# Fitting an Antibody Fv to Small Nuclear Ribonucleoprotein G

How can a binder cover exposed nonpolar side chains while also satisfying the charged and polar groups beside them? This site on tetrapod small nuclear ribonucleoprotein G poses that problem. Its phenylalanines, prolines and leucines lie near an aspartate, an arginine and an asparagine, which are costly to remove from water without a new partner.

The target sequence: MAWLPVAEKAPLFPLSRLPRFMDKKLSLKLNGGRHVQGILRGFDPFMNLVIDECVEMATSGQQNNIGMVVIRGNSIIMLEALERV

The starting antibody Fv: VH: EVQLQESGPSLVKPSQTLSLTCSVTGDSVSLNFWSWIRKFPGNKLEYMGYIGYDGKTYYHPSLKSRISITRDTSKNQYYLQLNSVTTEDTATYYCASGDLEVWGAGTTVTVSS VL: DIVLTQSPATLSVTPGDSVSLSCRASQSVDRDLHWYQQKSHESPRLLIKYASTLESGIPSRFSGSGSGTDFTLSINSVETEDFGMYFCQQHEFLPVTFGGGTKLEIK

Structure prediction before any mutation:
């Protein structure tokens, strides 16, 4: 693929890409089929993320506001930037 | 490809300060977390701490009074300073990426009179 | 601090044997456990991430299993390049801690 999408599995996503997405909207696919979106506010070396304005994307299309949360790195299946940097 | 290389003295006297440099190629020190780990005689590994892309640090509680991790982004290097060393600080010191996926070759430091 | 206890301390085998190395945590570390290989005079090499995910470039004869407190690294048909030290490492809790290691040596 000549143009690589930002969406990658969390264990394979390079940690060095994350600083560029500080204060940017991300989409996260989590264990258990959960899908959330929110603004990256911080992270640690093991991909534990602080996500602000977090919204759960239900399969019905309904969006449930969750607020500010910590997403554990071991729960992330896929991470996608929704904004270009 | 990311590569890390430790440099510094191989011999330090007790009560002095141990100072090591990690030179990073293939990645930017300003964009990642960077760690120091040491391996004692007898193969015991100890995580010492990290410095983040934002300059913030974490230190192992047992070392917090003596350790400093800093960086120079213009040289693409980060540093370990360990104050007031004793013979119990004799170890092989490694720098590594913060996720501990990529390690340097290690440098052996002996603390002896 | 989380204590990781690796057993056996030394494992002597003939190439072609299949082996299992144990790592037990003093409390649950979920799946936040990595396995490393360190050969003489080399840096540690990451083999397995998050208990069971094989690192890119690592031969498929290596596999990992477990969660919580009990973890296993398996090597199917040991090859001569596999001899060396093996460490487990947890990062569920700070400080990061490592196991005491298992030495895999040729019989």
């Amino acid at each position: 693929m000549a143009w690589l999408p930002v969406a990658e599995k969390a264990p394979l996503f390079p940690l060095s890409r994350l600083p560029r997405f500080m204060d940017k909207k991300l989409s996260l696919k989590l264990n258990g089929g959960r899908h959330v979106q929110g603004i990256l506010r911080g992270f640690d070396p093991f991909m534990n993320l602080v996500i602000d304005e977090c919204v759960e994307m239900a399969t019905s299309g309904q969006q449930n506001n969750i607020g500010m949360v910590v997403i554990r790195g071991n729960s992330i299946i896929m991470l996608e930037a929704l904004e270009r940097v | 490809e990311v590569q890390l290389q430790e440099s510094g003295p191989s011999l330090v006297k007790p009560s002095q300060t141990l100072s090591l440099t990690c030179s990073v190629t293939g990645d930017s020190v300003s964009l990642n977390f960077w760690s120091w780990i040491r391996k004692f005689p007898g193969n015991k590994l100890e995580y010492m701490g990290y410095i983040g892309y934002d300059g913030k640090t974490y230190y192992h509680p047992s070392l917090k009074s003596r350790i400093s991790i800093t960086r120079d982004t213009s040289k693409n290097q980060y540093y370990l300073q360990l104050n007031s060393v004793t013979t119990e600080d004799t170890a092989t010191y490694y720098c590594a990426s913060g996720d501990l996926e990529v390690w340097g070759a290690g440098t052996t430091v002996t603390v002896s009179s | 601090d989380i204590v990781l206890t690796q057993s056996p301390a030394t494992l002597s085998v003939t190439p072609g044997d299949s082996v299992s190395l144990s790592c037990r945590a003093s409390q649950s570390v979920d799946r936040d456990l990595h396995w490393y290989q360190q050969k003489s005079h080399e840096s540690p090499r990451l083999l397995i991430k998050y208990a069971s995910t094989l690192e890119s470039g690592i031969p498929s004869r290596f596999s990992g299993s477990g969660s919580g407190t009990d973890f296993t690294l398996s090597i199917n048909s040991v090859e001569t390049e596999d001899f060396g030290m093996y460490f487990c490492q947890q990062h569920e809790f700070l400080p990061v801690t490592f196991g005491g290691g298992t030495k895999l040596e040729i019989k």

All structures and binding effects described here come from computation, and none has been measured in an experiment. Numbering runs sequentially along each chain. Antibody residues are labelled heavy or light, and residues with neither label belong to the target. Each round alters the best design so far, called the incumbent, and is judged against it. The replacements fall in the complementarity-determining regions (CDRs), the antibody's binding loops.

## Round 1: Heavy Leu31→Met and heavy Asp99→Asn

Heavy Leu31, in CDR-H1, only grazes Leu15, Ser16, Pro19 and Arg20 of the target. Heavy Asp99, in CDR-H3, makes similarly faint contact with Pro45 and Phe46.

Together the replacements are expected to enhance affinity, and the variant becomes the incumbent. The methionine rests against Pro19, and the asparagine against Leu15 and Phe46. A flexible, unbranched side chain may reach the proline more easily, and a neutral amide should cost less to bury than a carboxylate. Neither replacement can be credited separately.

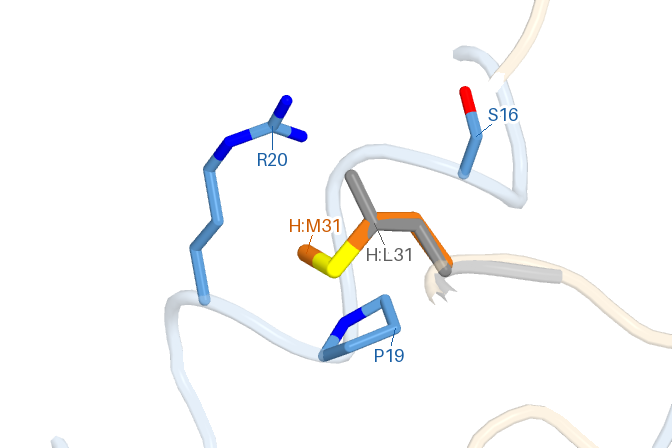
Heavy Leu31→Met is shown near Ser16, Pro19 and Arg20, with the old side chain gray, the new one orange and the target residues blue. Each close-up shows one of several predicted models, with close polar atoms joined by dashes; the discussion ignores those that don't recur across predictions.

## Round 2: Heavy Tyr53→Gly and light Glu92→Ser

In CDR-H2, heavy Tyr53 lies against Pro19 and Phe43, spanning a helix and a strand of the target. In CDR-L3, light Glu92 forms a salt bridge with Arg72.

This pair is expected to reduce affinity sharply, so the incumbent stays. The variant cannot be placed reliably on the target. Glycine removes an entire ring and serine removes a charge, and either loss could be responsible.

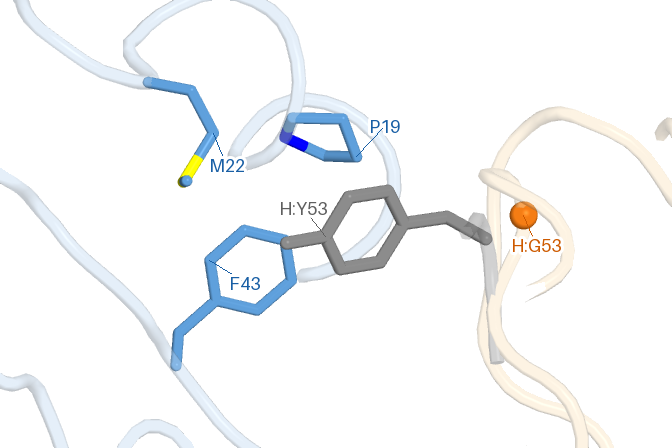
Heavy Tyr53→Gly is shown with target Pro19, Met22 and Phe43.

## Round 3: Light His91→Ser

Light His91, in CDR-L3, sits against Phe46 in a target loop.

Serine is expected to reduce affinity and is not kept. It still contacts Phe46, and light Tyr50 gains a hydrogen bond to that residue's backbone. The small side chain probably covers the phenyl ring less fully than histidine does, a loss that the added bond apparently fails to repay.

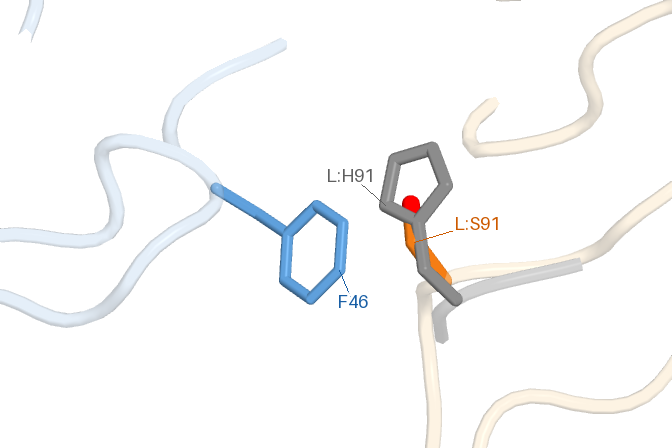
Light His91→Ser appears beside target Phe46.

## Round 4: Heavy Gly98→Gln and light Asp30→Leu

Heavy Gly98, in CDR-H3, is just within reach of Pro45 and Phe46. Light Asp30, in CDR-L1, hydrogen-bonds to Asn74.

A large reduction in affinity is expected, and both replacements are dropped. No dependable binding geometry emerges. Glutamine may crowd a space that suits glycine or strain the loop, while leucine's side chain cannot keep the hydrogen bond.

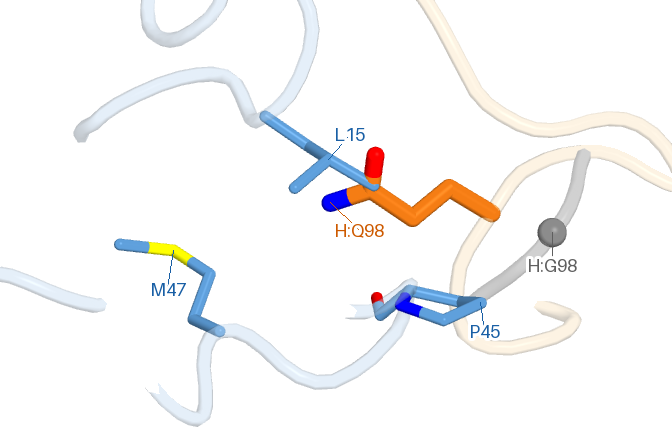
Heavy Gly98→Gln is overlaid on the incumbent's pose, near target Leu15, Pro45 and Met47.

## Round 5: Heavy Met31→Trp and heavy Phe33→Leu

Both positions lie in CDR-H1. Heavy Met31 touches Pro19, while heavy Phe33 nestles among Leu15, Phe43, Asp44 and Pro45.

The combination is expected to reduce affinity greatly and is set aside. Its position on the target is uncertain. Tryptophan may be too bulky beside Pro19, and leucine, although hydrophobic, lacks the broad face of the ring it replaces.

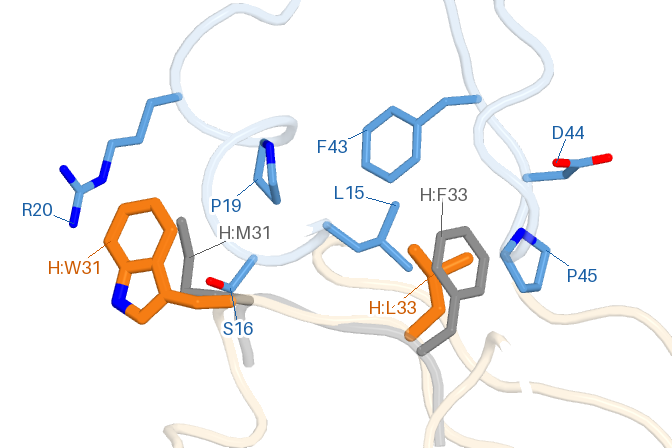
Heavy Met31→Trp and heavy Phe33→Leu are drawn with target residues including Leu15, Pro19, Phe43 and Pro45.

## Round 6: Heavy Phe33→His and heavy Asn99→Arg

Heavy Phe33 covers Leu15 and the stretch from Phe43 to Pro45. Heavy Asn99 meets Leu15 and Phe46.

The incumbent holds, because these replacements are expected to reduce affinity severely. The modelled complex is too uncertain to reveal contacts. Histidine keeps a ring but makes it polar, and arginine adds bulk and charge, so both plausibly clash with the character of this largely nonpolar patch.

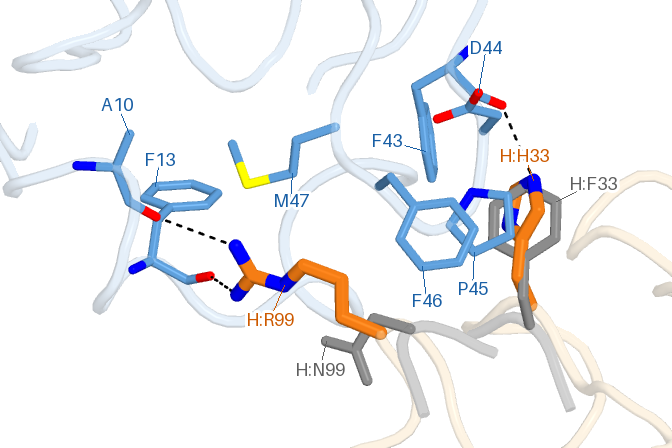
Heavy Phe33→His and heavy Asn99→Arg appear with target Ala10, Phe13 and Phe43 through Met47.

## Round 7: Heavy Tyr50→Phe and heavy Gly98→Leu

Heavy Tyr50, in CDR-H2, leans on Pro45. Heavy Gly98 only brushes Pro45 and Phe46.

Affinity is expected to fall steeply, and the variant is discarded. It has no trustworthy placement. Both glutamine and leucine at heavy position 98 now accompany large losses, which suggests that space there is limited. Neither comes alone, however, and the missing tyrosine hydroxyl could matter here too.

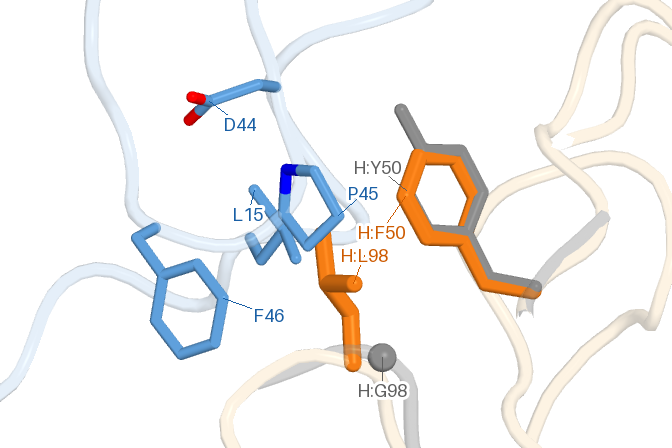
Heavy Tyr50→Phe and heavy Gly98→Leu are overlaid on the incumbent's pose, with target Leu15, Asp44, Pro45 and Phe46.

## Round 8: Light Asp32→Ser and light Tyr50→Trp

Light Asp32, in CDR-L1, makes a salt bridge to Arg72 and a hydrogen bond to Asn74. Light Tyr50, in CDR-L2, lies against Asn74.

The pair is expected to enhance affinity and is carried forward. Serine gives up the salt bridge but keeps the hydrogen bond, while tryptophan spreads across Pro11, Phe46, Gly73 and Asn74. Nearby, light Asp30 settles against Asn74, and light Lys49 and light Thr53 against Pro11. Broader packing may outweigh the lost charge pair, although the two replacements are not tested apart.

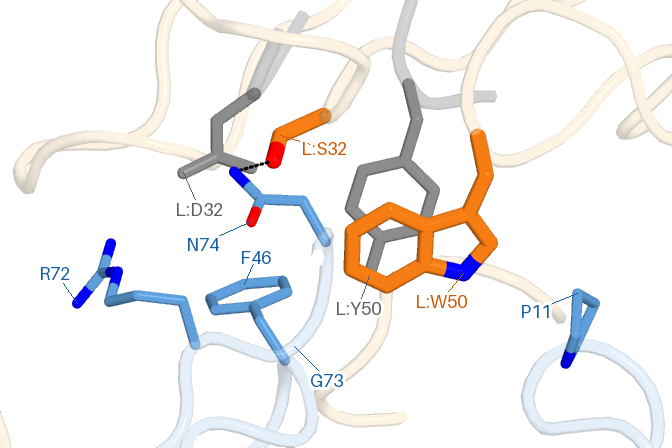
Light Asp32→Ser and light Tyr50→Trp are shown among target Pro11, Phe46, Arg72, Gly73 and Asn74.

## Round 9: Heavy Tyr53→Ser and light Val29→Ile

Heavy Tyr53 spans Pro19 and Phe43, whereas light Val29, in CDR-L1, has only marginal contact with Asn74.

These replacements are expected to reduce affinity by a wide margin, leaving the incumbent in place. Serine scarcely reaches either of the tyrosine's partners, and isoleucine remains as peripheral as valine. The lost ring is therefore the likelier cause, in keeping with round 2.

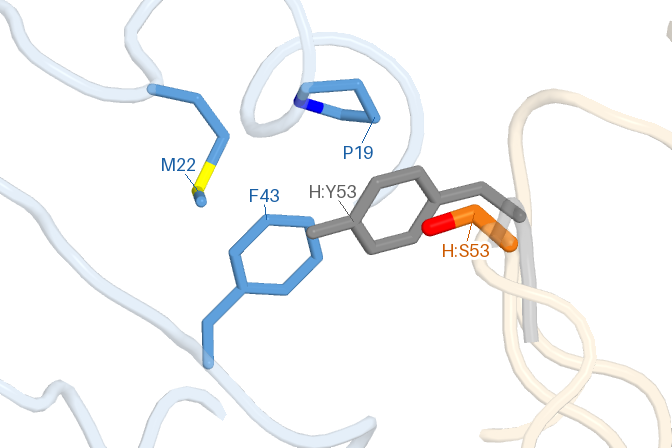
Heavy Tyr53→Ser is drawn near target Pro19, Met22 and Phe43.

## Round 10: Light Asp30→Tyr

In the incumbent, light Asp30 both rests against Asn74 and hydrogen-bonds to it.

Tyrosine is expected to enhance affinity, and this variant takes over as incumbent. The new side chain lies against Asn74 without the hydrogen bond, and light Ser32 also loses its bond to that residue. The contacts alone do not explain the gain. Perhaps a ring covers the asparagine with a smaller penalty for shedding water than a carboxylate pays.

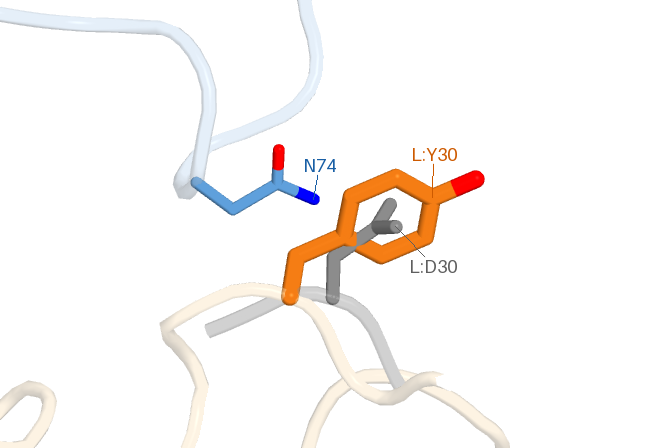
Light Asp30→Tyr appears next to target Asn74.

## Round 11: Heavy Tyr53→Trp

The ring of heavy Tyr53 contacts Pro19 and Phe43.

With tryptophan, affinity is expected to stay about the same, so the incumbent keeps tyrosine. The larger ring preserves both contacts and extends to Met22. Either aromatic side chain seems able to cover this patch, and the extra reach brings no evident benefit.

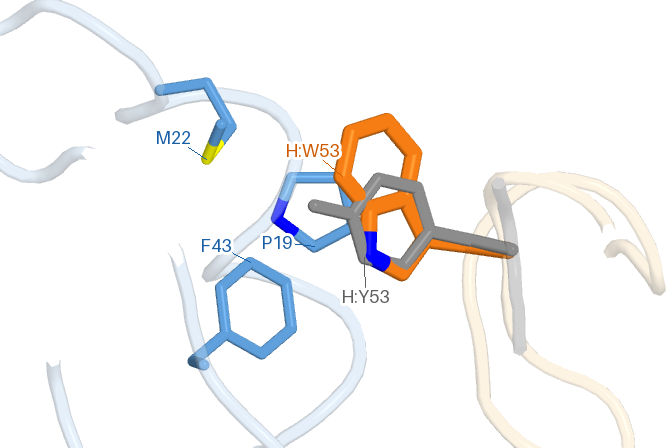
Heavy Tyr53→Trp is shown beside target Pro19, Met22 and Phe43.

## Round 12: Light Glu92→Leu

Light Glu92 engages Arg72 through a salt bridge and a backbone hydrogen bond, and it also hydrogen-bonds to Asn74.

This single replacement is expected to reduce affinity drastically and is rejected. No reliable arrangement of the complex is found. Leucine's side chain offers neither charge nor hydrogen bonding, so the glutamate's polar interactions are probably important. With light Asp32 already replaced, Arg72 may be left without an acidic partner.

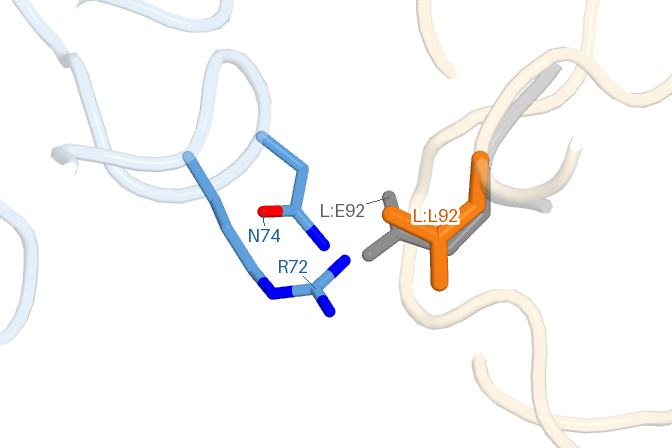
Light Glu92→Leu is drawn with target Arg72 and Asn74.

## Round 13: Heavy Phe33→Leu and heavy Tyr50→Ala

Both original rings touch Pro45, and heavy Phe33 also meets Leu15, Phe43 and Asp44.

The expected result is much lower affinity, and the incumbent is unchanged. The variant's contacts cannot be assigned with confidence. Aromatic faces often stack favorably on proline, so removing both plausibly leaves Pro45 poorly covered.

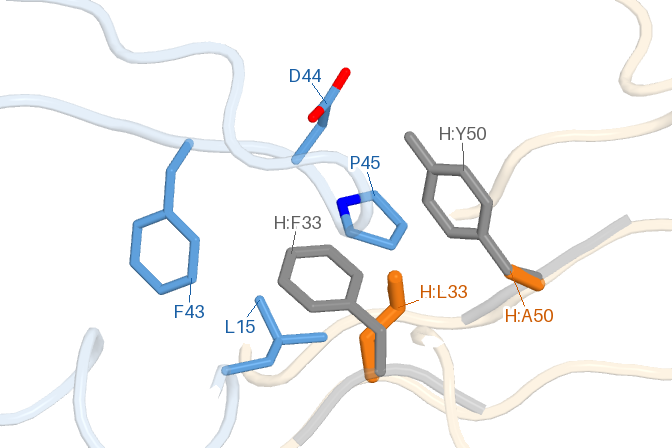
Heavy Phe33→Leu and heavy Tyr50→Ala are overlaid on the incumbent's pose, beside target Leu15, Phe43, Asp44 and Pro45.

## Round 14: Heavy Phe33→Ile and light Arg31→Tyr

Heavy Phe33 occupies the patch formed by Leu15 and Phe43 through Pro45. Light Arg31, in CDR-L1, lies along Asn74 and hydrogen-bonds to the backbones of Asn74 and Ile76.

Replacing both is expected to reduce affinity strongly, so neither change survives. How the variant would sit is unclear. Isoleucine removes an aromatic face, and tyrosine is unlikely to reproduce arginine's hydrogen bonds, so two parts of the interface may suffer at once.

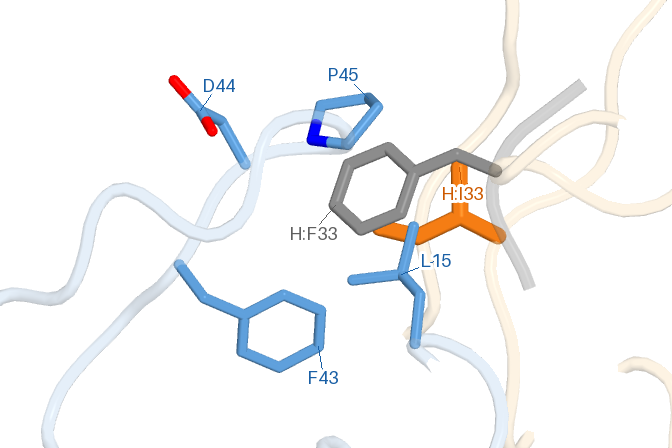
Heavy Phe33→Ile appears with target Leu15, Phe43, Asp44 and Pro45.

## Round 15: Heavy Tyr53→Asn and light Tyr30→Asp

Heavy Tyr53 covers Pro19 and Phe43. Light Tyr30, which here returns to its starting identity, rests on Asn74.

Greatly reduced affinity is expected, and the incumbent stands. The new asparagine keeps contact with Pro19 but loses Phe43. Light Asp30 touches Asn74, and both it and light Ser32 regain their hydrogen bonds to it, while light Arg31 loses its bond to Ile76. Undoing round 10 probably accounts for part of the loss, and removing the ring at heavy position 53 may add to it.

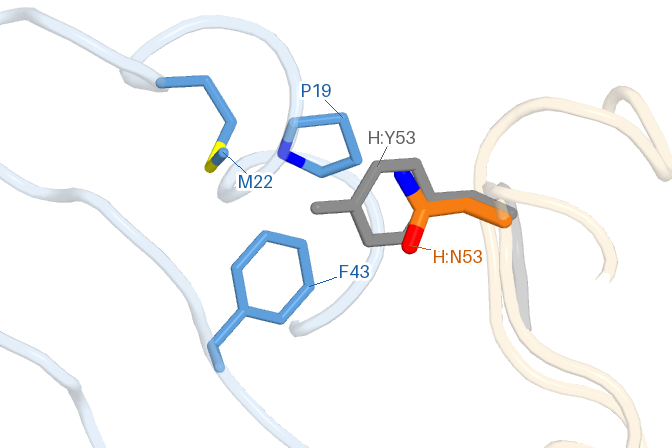
Heavy Tyr53→Asn is shown near target Pro19, Met22 and Phe43.

## Round 16: Heavy Phe33→Ile

Heavy Phe33, in contact with Leu15, Phe43, Asp44 and Pro45, is now replaced on its own.

Isoleucine alone is expected to reduce affinity sharply and is not adopted. It touches the same target residues, and heavy Tyr53 even gains contact with Met22, so the pattern of contacts does not explain the loss. Shape may, since a branched aliphatic group can reach the same neighbors as a flat ring without fitting them as closely. This replacement could by itself account for round 14.

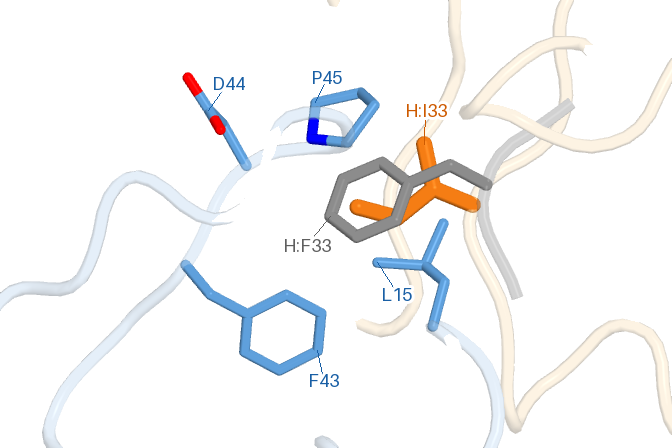
Heavy Phe33→Ile is drawn among target Leu15, Phe43, Asp44 and Pro45.

## What the target asks of a binder

The best design overall is the incumbent from round 10. It carries heavy Leu31→Met, heavy Asp99→Asn, light Asp30→Tyr, light Asp32→Ser and light Tyr50→Trp. Together these are expected to enhance affinity greatly over the starting Fv, and the interface is modelled with confidence.

The final design: VH: EVQLQESGPSLVKPSQTLSLTCSVTGDSVSMNFWSWIRKFPGNKLEYMGYIGYDGKTYYHPSLKSRISITRDTSKNQYYLQLNSVTTEDTATYYCASGNLEVWGAGTTVTVSS VL: DIVLTQSPATLSVTPGDSVSLSCRASQSVYRSLHWYQQKSHESPRLLIKWASTLESGIPSRFSGSGSGTDFTLSINSVETEDFGMYFCQQHEFLPVTFGGGTKLEIK

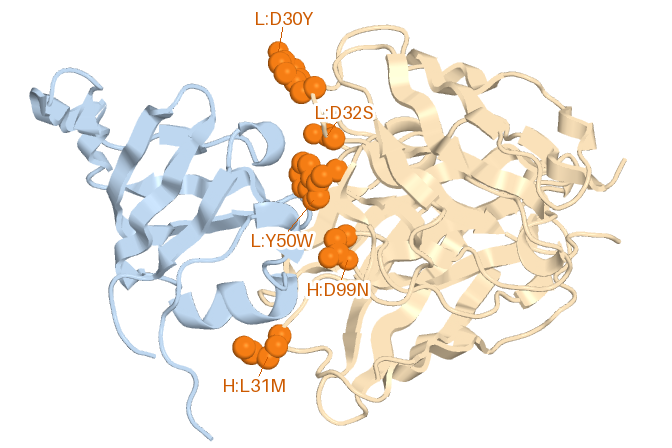
The whole final complex is shown with the target pale blue, the binder pale orange and the side chains that differ from the start as orange spheres.

Over the target's nonpolar surface, the predictions favor aromatic rings. The clearest case is heavy Phe33, against Leu15 and Phe43 through Pro45. Heavy position 53 accepts tyrosine or tryptophan over Pro19 and Phe43, and histidine is preferred to serine at light position 91 beside Phe46. Heavy Tyr50 on Pro45 and light Val96 on Phe46 add to this cover, though neither is tested alone. Nearby, the neutral residues heavy Met31 and heavy Asn99 are favored as a pair.

Around Arg72 and Asn74, the predictions favor selected polar bonds with rings alongside. Light Glu92 supplies the negative charge for Arg72, and light Arg31 bonds to the target backbone. Light Tyr30 covers Asn74, while light Trp50, favored together with light Ser32, reaches from there to Pro11 and Phe46.

The predictions argue against an aliphatic residue at heavy position 33 and against exchanging the acid at light position 92 for a hydrophobic group. Less firmly, because the evidence comes from paired replacements, they also discourage histidine at heavy position 33, small side chains at heavy position 53, bulky ones in place of heavy Gly98, and a charge at heavy position 99.